Researcher: This site mixes greasy side chains, which a binder can shield from water, with charged groups and exposed backbone, which need partners if they are buried. The target is an ISAon1 family transposase N-terminal region protein from Muribaculaceae, possibly just one domain of it.

Target sequence: MKTADAFWQFLPEGLDELFEMVKFEKTDQSYDIWLDEKKKLSDEDFRNPNIVARGYTDYVTVQDYPMRGRPVFLHMRKNKWWDKKDQRDILI

Starting minibinder, 79 residues: SPARDFRRLYRRAAPLIFRLLAAGAGDDEIERLVLAEVERLIREDPDTEYRLEHAPIVALVFILRVGREYRARVRARRQ

Backbone model:
């Protein structure tokens, strides 16, 4: 039904629990797949009023196994978080 | 290029991950040790375009790939 669901079968198992597929592109030369980390906090961090979202990191490109003879590039980024109390960026 | 960076770092990191899986290390220990190794490899590789902030993602992908390969090897030996 959804194109993204079909492609998860070819990616490393477990990645779909952590990332959302936000863009897919097929060219003559490659598959390119954009994955954004899901915006999810532990119960402890969610209850902490000092932790606020600060956008995303830049995309990093990693290579996955070829699919139907084409290389697969994953463009992945993580959430950035800000700690208002300590005035610093944090990764969760 | 991203492909060359990935393959170069993967080749260097994978042996550690295989050893940890074979030793029965827990997921948290594997994540911690592999993250530290990827950070070291990024610092030491003058040609990589990866940065230290990329290490958590790169480490995750390496763990998932080696895990798949390791499980396939274990299954093949039992047959």
């Amino acid at each position: 039904m959804k194109t993204a669901d079909a492609f998860w079968q070819f990616l490393p198992e477990g990645l779909d629990e952590l990332f959302e597929m936000v863009k897919f592109e097929k060219t003559d030369q490659s598959y390119d797949i954009w994955l954004d980390e899901k915006k999810k906090l532990s119960d402890e961090d969610f209850r902490n009023p000092n932790i606020v979202a600060r956008g995303y990191t830049d995309y990093v490109t990693v290579q996955d196994y070829p699919m139907r003879g084409r290389p697969v590039f994953l463009h992945m980024r993580k959430n950035k978080w800000w700690d208002k109390k300590d005035q610093r960026d944090i990764l969760i | 290029s991203p492909a060359r960076d990935f393959r170069r770092l993967y080749r260097r990191a994978a042996p550690l991950i295989f050893r940890l899986l074979a030793a029965g290390a827990g997921d948290d220990e594997i994540e911690r040790l592999v993250l530290a190794e990827v950070e070291r490899l990024i610092r030491e590789d003058p040609d990589t375009e990866y940065r230290l902030e990329h290490a958590p993602i790169v480490a995750l992908v390496f763990i998932l790939r080696v895990g798949r390969e390791y499980r396939a090897r274990v299954r093949a030996r039992r047959q």

Modeller: All the structures and effects we discuss are a structural model's predictions, plausible but untested by experiment. Each mutant is compared with the template, the best binder so far, and substitutions are always in the binder.

Researcher: Suppose someone swaps in F6Q/V58L. F6, in helix 1, rests against target V62 and Q63, while V58, in helix 3, grazes V62. Is that a predicted upgrade?

Modeller: No, a large downgrade. Q6 reaches only V62, and L58 still just grazes it. Binder A3 picks up target Q63, but binder P2 leaves target T61. Losing the ring's broad surface against this strand is a likely cause.

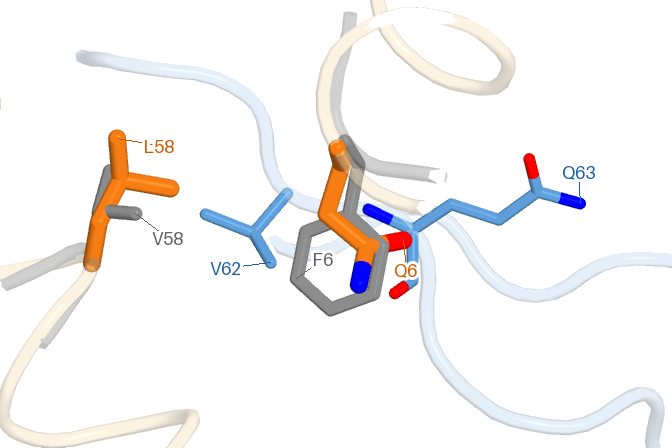
F6Q/V58L beside target V62 and Q63, with old side chains gray, new ones orange and target residues blue. These views use one predicted model apiece and draw its polar contacts as dashes; only those that persist from model to model count as bonds in the text.

Researcher: Which way does predicted binding move with H54I/R65W? In helix 3, H54 touches target V60, and R65 forms a salt bridge with target D64 and leans on target Y65.

Modeller: Sharply downward. The model finds no reliable placement, so new contacts cannot be read. A bulky tryptophan may be a poor neighbour for the acidic D64.

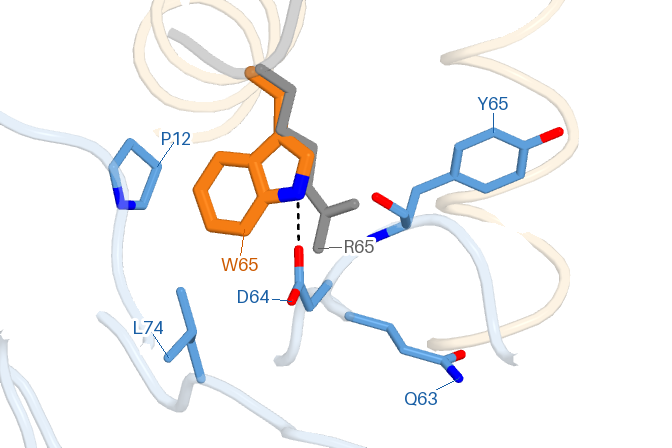
R65W near target Q63, D64 and Y65.

Researcher: Is P2S/L60Y a gain, a loss or neutral? P2 touches target T61, and L60, in helix 3, meets target L18 and F19.

Modeller: A predicted loss. S2 keeps T61, and Y60 adds target L15 to the leucine's partners. The contacts don't explain the drop, though this greasy patch may dislike a hydroxyl.

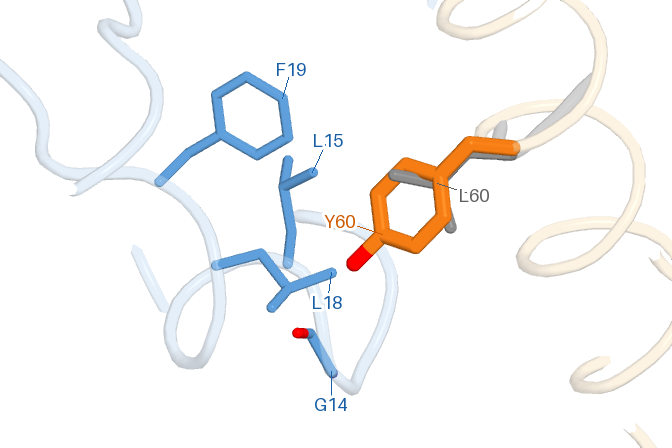
L60Y with target L15, L18 and F19.

Researcher: A3 lies against target F73, and F6 against V62 and Q63. My colleague expects A3S/F6V to bind more poorly than the template. Do you agree?

Modeller: Yes, predicted binding is much poorer. S3 trades F73 for hydrogen bonding with Q63, while V6 touches only V62. Valine is probably too short to replace the ring.

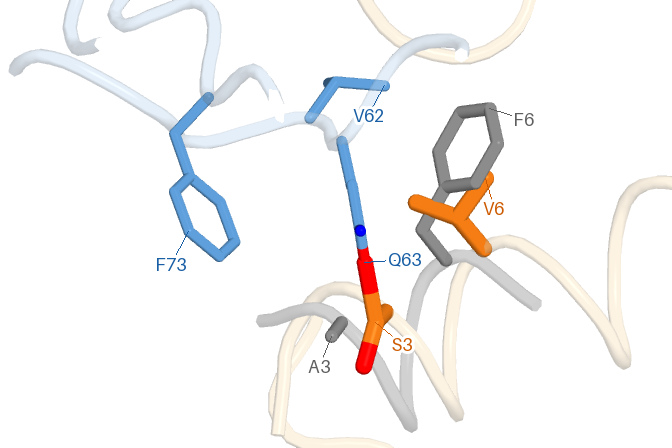
A3S/F6V with target V62, Q63 and F73.

Researcher: Consider P56A/I57L, in helix 3. P56 touches target K78, and I57 nestles among target V60, M76, R77 and K78. Does it raise, lower or preserve predicted binding?

Modeller: It lowers it greatly. A56 loses hold of K78, although L57 keeps the isoleucine's partners and adds target F19. Proline's contact or rigidity may matter, or leucine's shape may fit less well.

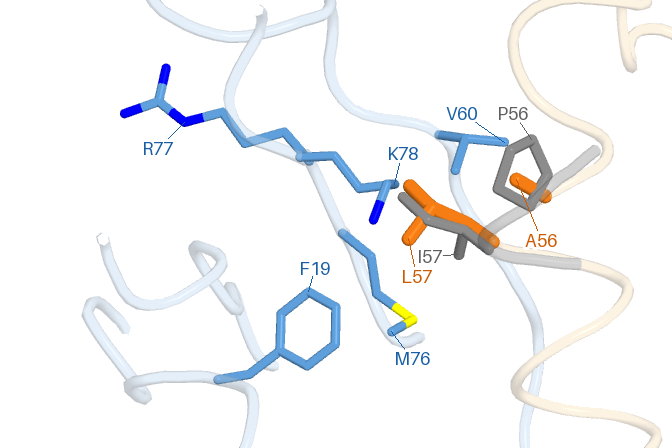
P56A/I57L with target F19, V60, M76, R77 and K78.

Researcher: Would A3I/R68Y be an upgrade? A3 sits on target F73, and R68, in helix 3, brushes target F10 and L11.

Modeller: No, a predicted downgrade. I3 touches both Q63 and F73, while Y68 finds no lasting partner. Isoleucine may crowd its spot, or the arginine's charge may be missed.

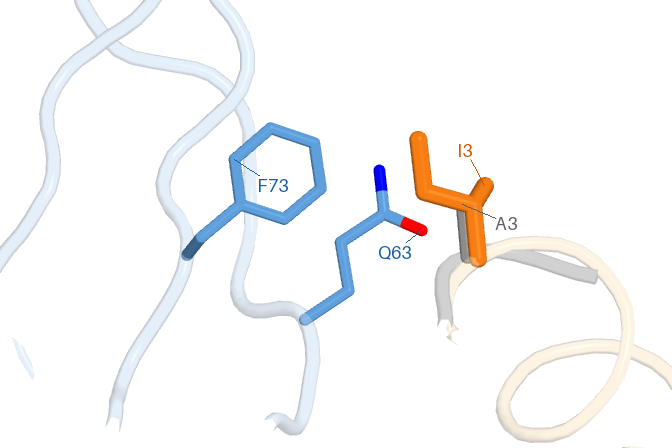
A3I beside target Q63 and F73.

Researcher: H54 touches target V60, and P56 target K78. What direction do you predict for H54R/P56M?

Modeller: Steeply downward, and the binder docks differently. R54 now bonds to the backbone of target F10, pairs with D64 and touches P12 and Y65, while M56 has no stable contact. Those new interactions apparently cannot make up for the original arrangement.

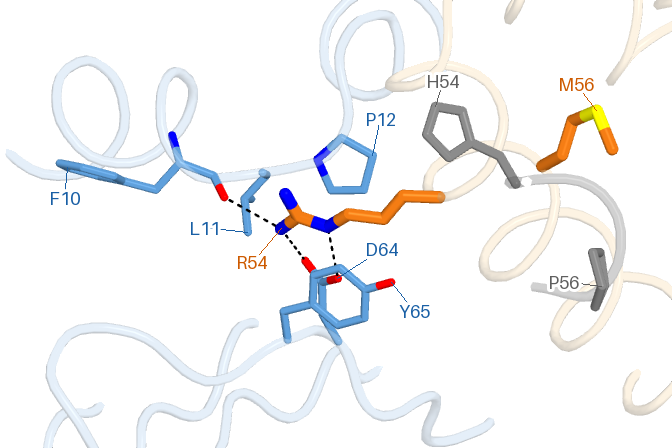
H54R/P56M near target F10, P12, D64 and Y65, with the old binder laid onto the new pose.

Researcher: How would you label F6L/Y50H? F6 covers target V62 and Q63. Y50, in a loop, touches target V60 and hydrogen bonds to the backbone of target T61.

Modeller: A large predicted loss, with no trustworthy docking. Both aromatic side chains along this strand become smaller, which plausibly removes too much support.

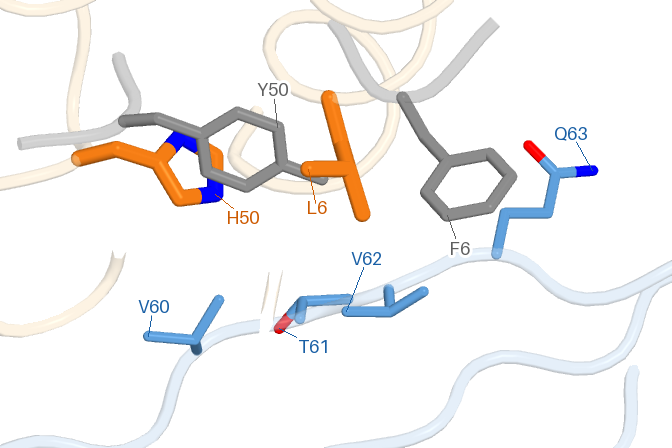
F6L/Y50H with target V60, T61, V62 and Q63.

Researcher: I57 contacts target V60, M76, R77 and K78, and E69, in helix 3, skims target Y65. Is my colleague right to expect weaker binding from I57K/E69Y?

Modeller: Yes, far weaker in the prediction, and the placement is uncertain. Lysine would bring a positive charge into a greasy spot beside R77 and K78, a likely penalty.

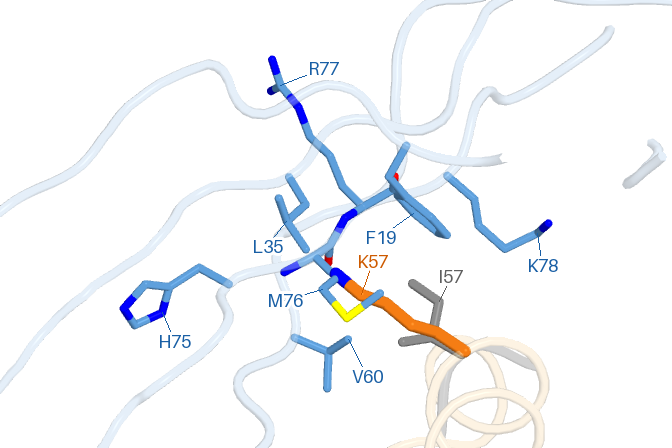
I57K near target V60, M76, R77 and K78, with the mutant laid onto the template's pose.

Researcher: Consider F6Y/R65Q. F6 lies on target V62 and Q63, and R65 pairs with target D64 and touches Y65. What happens to predicted binding?

Modeller: It rises, and this mutant becomes the template. Y6 keeps the ring's contacts and hydrogen bonds to the Q63 backbone. Q65 bonds to that backbone too, and to D64. Binder R68 takes over the D64 salt bridge and the Y65 contact. Satisfying the backbone while keeping the charge pair probably helps, though neither substitution can be credited alone.

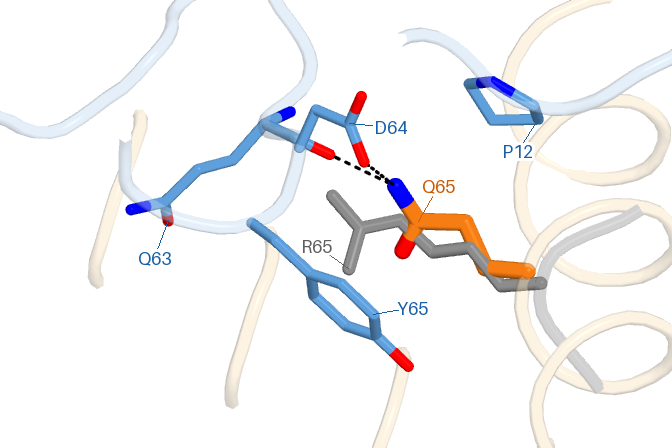
R65Q with target P12, Q63, D64 and Y65.

Researcher: Suppose we add A3S/R12D. A3 touches target F73, and R12, also in helix 1, has no regular target partner. An upgrade?

Modeller: Yes, a predicted upgrade, and the new template. S3 hydrogen bonds to target Q63, D12 stays off the interface, and binder R71 gains a salt bridge with target E13. Either new interaction could contribute. A3S also accompanied F6V, so that earlier loss may owe more to the missing ring.

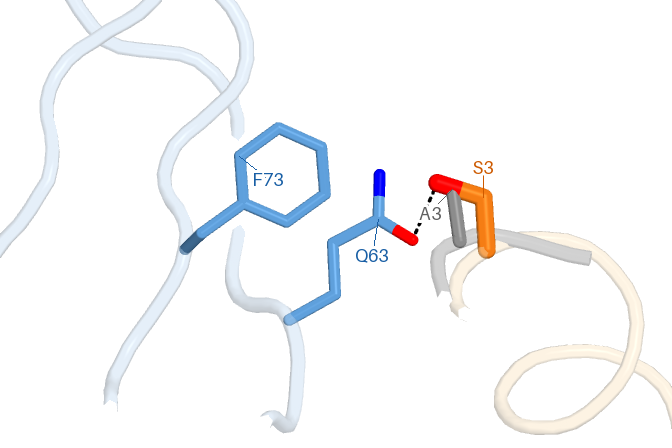
A3S beside target Q63 and F73.

Researcher: In this template E69 hydrogen bonds to target Y65, while E49, in a loop, makes no consistent contact. Which way does E49D/E69R go?

Modeller: Predicted binding goes down. D49 remains unengaged, R69 only skims Y65, and binder R68 loses its contact with that ring. Reversing the charge beside R68 may unsettle it.

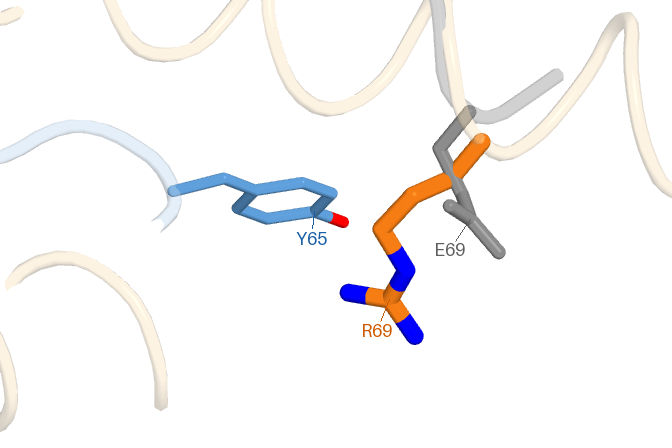
E69R beside target Y65.

Researcher: Gain, loss or neutral for L64V/E69Q? L64, in helix 3, touches target P12 and L15, and E69 bonds to target Y65.

Modeller: A loss, as modelled. Q69 keeps the hydrogen bond, but V64 reaches only P12, and binder Q65 lets go of the target Q63 backbone. Valine's shorter, differently branched side chain may fit poorly.

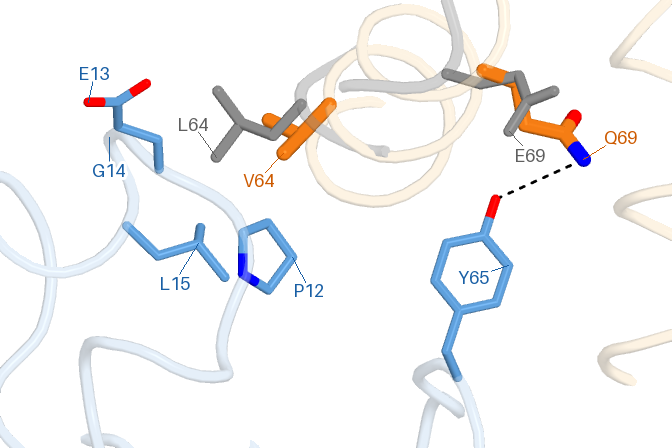
L64V/E69Q with target P12, L15 and Y65.

Researcher: Q65 bonds to target D64 and the Q63 backbone, and E69 to target Y65. My colleague suspects Q65V/E69K binds less well. Your opinion?

Modeller: The prediction sides with your colleague. V65 merely brushes target P12 and D64, K69 touches Y65 without a hydrogen bond, and binder R68 slips off Y65. Dismantling this polar network is the likely cost.

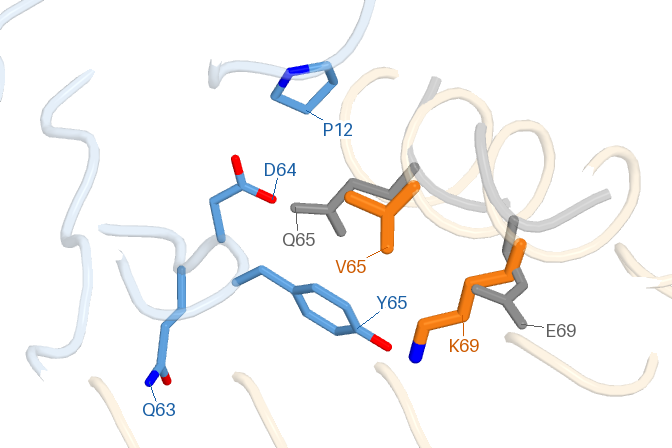
Q65V/E69K with target P12, Q63, D64 and Y65.

Researcher: Consider S3V/E69S, where S3 bonds to target Q63 and E69 to target Y65. Is predicted binding raised, lowered or preserved?

Modeller: Lowered. V3 trades the Q63 bond for contact with F73, while S69 still bonds to Y65. Extra bulk at binder position 3 or the lost charge at 69 could be responsible.

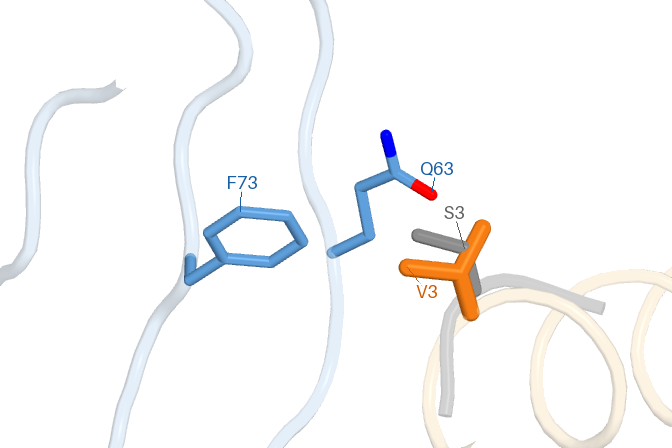
S3V beside target Q63 and F73.

Researcher: Would S3A/G67R be an upgrade? S3 bonds to target Q63, and G67, in helix 3, has no persistent contact.

Modeller: No, the model makes it a wash, so the template stays. A3 returns to F73, and R67 engages nothing steadily. The serine's hydrogen bond seems dispensable, unless R67 somehow compensates.

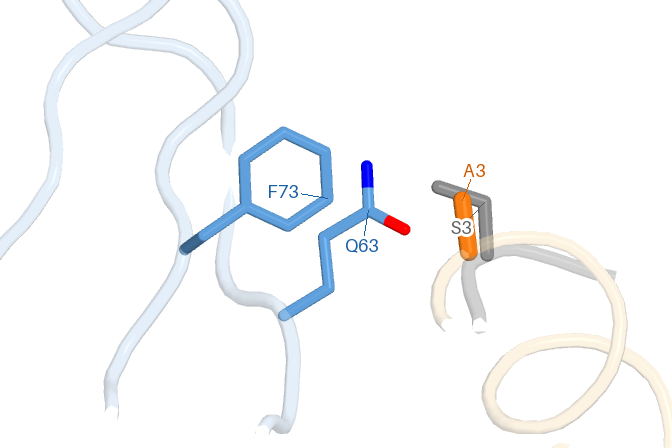
S3A beside target Q63 and F73.

Researcher: L64 meets target P12 and L15, and E69 bonds to target Y65. Which direction for L64I/E69Q?

Modeller: Far downward in the prediction. I64 keeps both partners, but Q69 hardly reaches Y65, and binder R71 loses its salt bridge with target E13. Like valine, isoleucine branches close to the backbone and may shift the helix, although both mutants also carry E69Q.

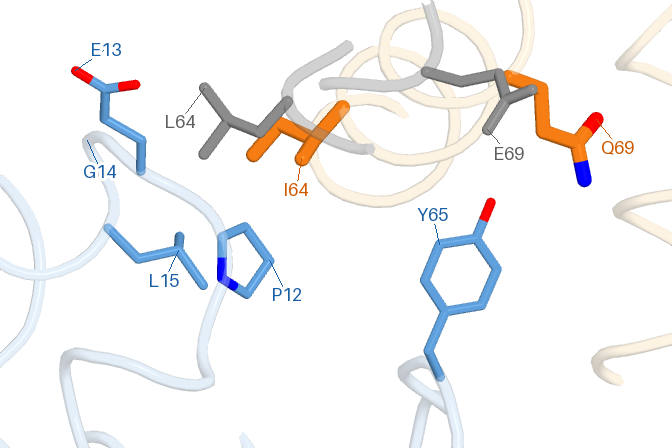
L64I/E69Q with target P12, E13, L15 and Y65.

Researcher: How do you label Y50F/R71I? Y50 touches target V60 and bonds to the T61 backbone, and R71, in helix 3, pairs with target E13.

Modeller: A large predicted loss. F50 keeps V60 but lacks the hydroxyl for the backbone bond, and I71 drops out of contact. Polar anchors vanish at opposite ends of the site, and either could matter.

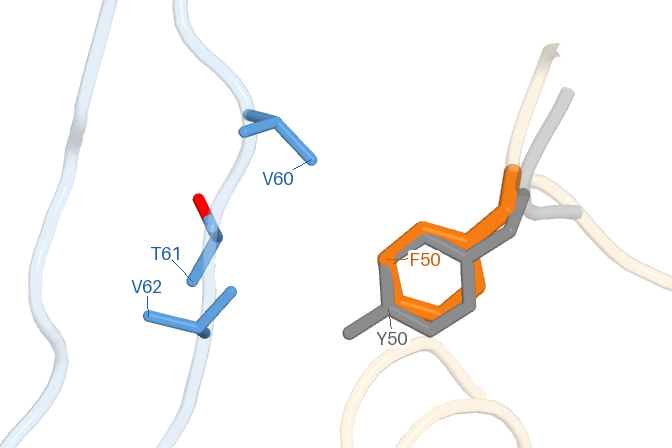
Y50F with target V60, T61 and V62.

Researcher: Which design comes out best overall?

Modeller: The one carrying A3S/F6Y/R12D/R65Q. It is predicted to bind far better than the start, with a confidently modelled interface.

Final sequence: SPSRDYRRLYRDAAPLIFRLLAAGAGDDEIERLVLAEVERLIREDPDTEYRLEHAPIVALVFILQVGREYRARVRARRQ

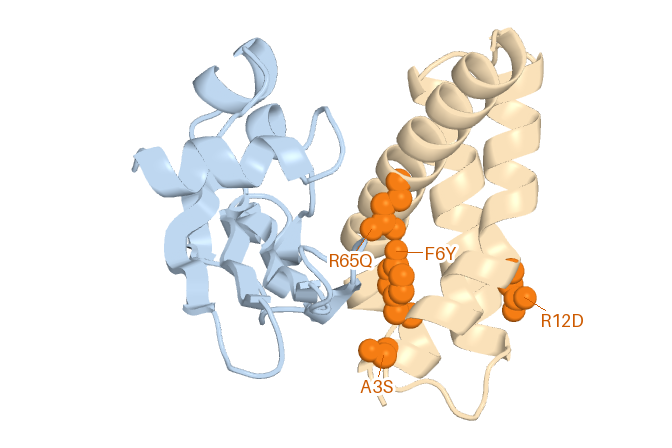
The whole final complex, with the target pale blue, the binder pale orange and the side chains that differ from the start as orange spheres.

Researcher: So what does this target want from a binder?

Modeller: The predictions favor a greasy core with polar edges, though paired substitutions leave individual roles inferred. The core comes from helix 3: I57 against target V60, M76, R77 and K78, L60 against target L18 and F19, V61 against target V62 and M76, and L64 against target P12 and L15. Binder H54 and P56 flank it, touching target V60 and K78.

Along the target strand from V60 to Q63, they favor tyrosines at binder positions 6 and 50, offering both a ring and a hydrogen bond to the backbone, with a small serine or alanine at 3. At the polar edge, they favor binder Q65 for the target's Q63 backbone and D64, R68 for its D64 and Y65, E69 for its Y65, and R71 for its E13.

They argue against dropping the ring at binder position 6, charging 57, enlarging 60, using valine or isoleucine at 3 or 64, making 65 or 71 greasy, and replacing P56 or the acid at 69. Extra contacts alone are no guarantee, since several mutants touch new target residues and still lose predicted binding.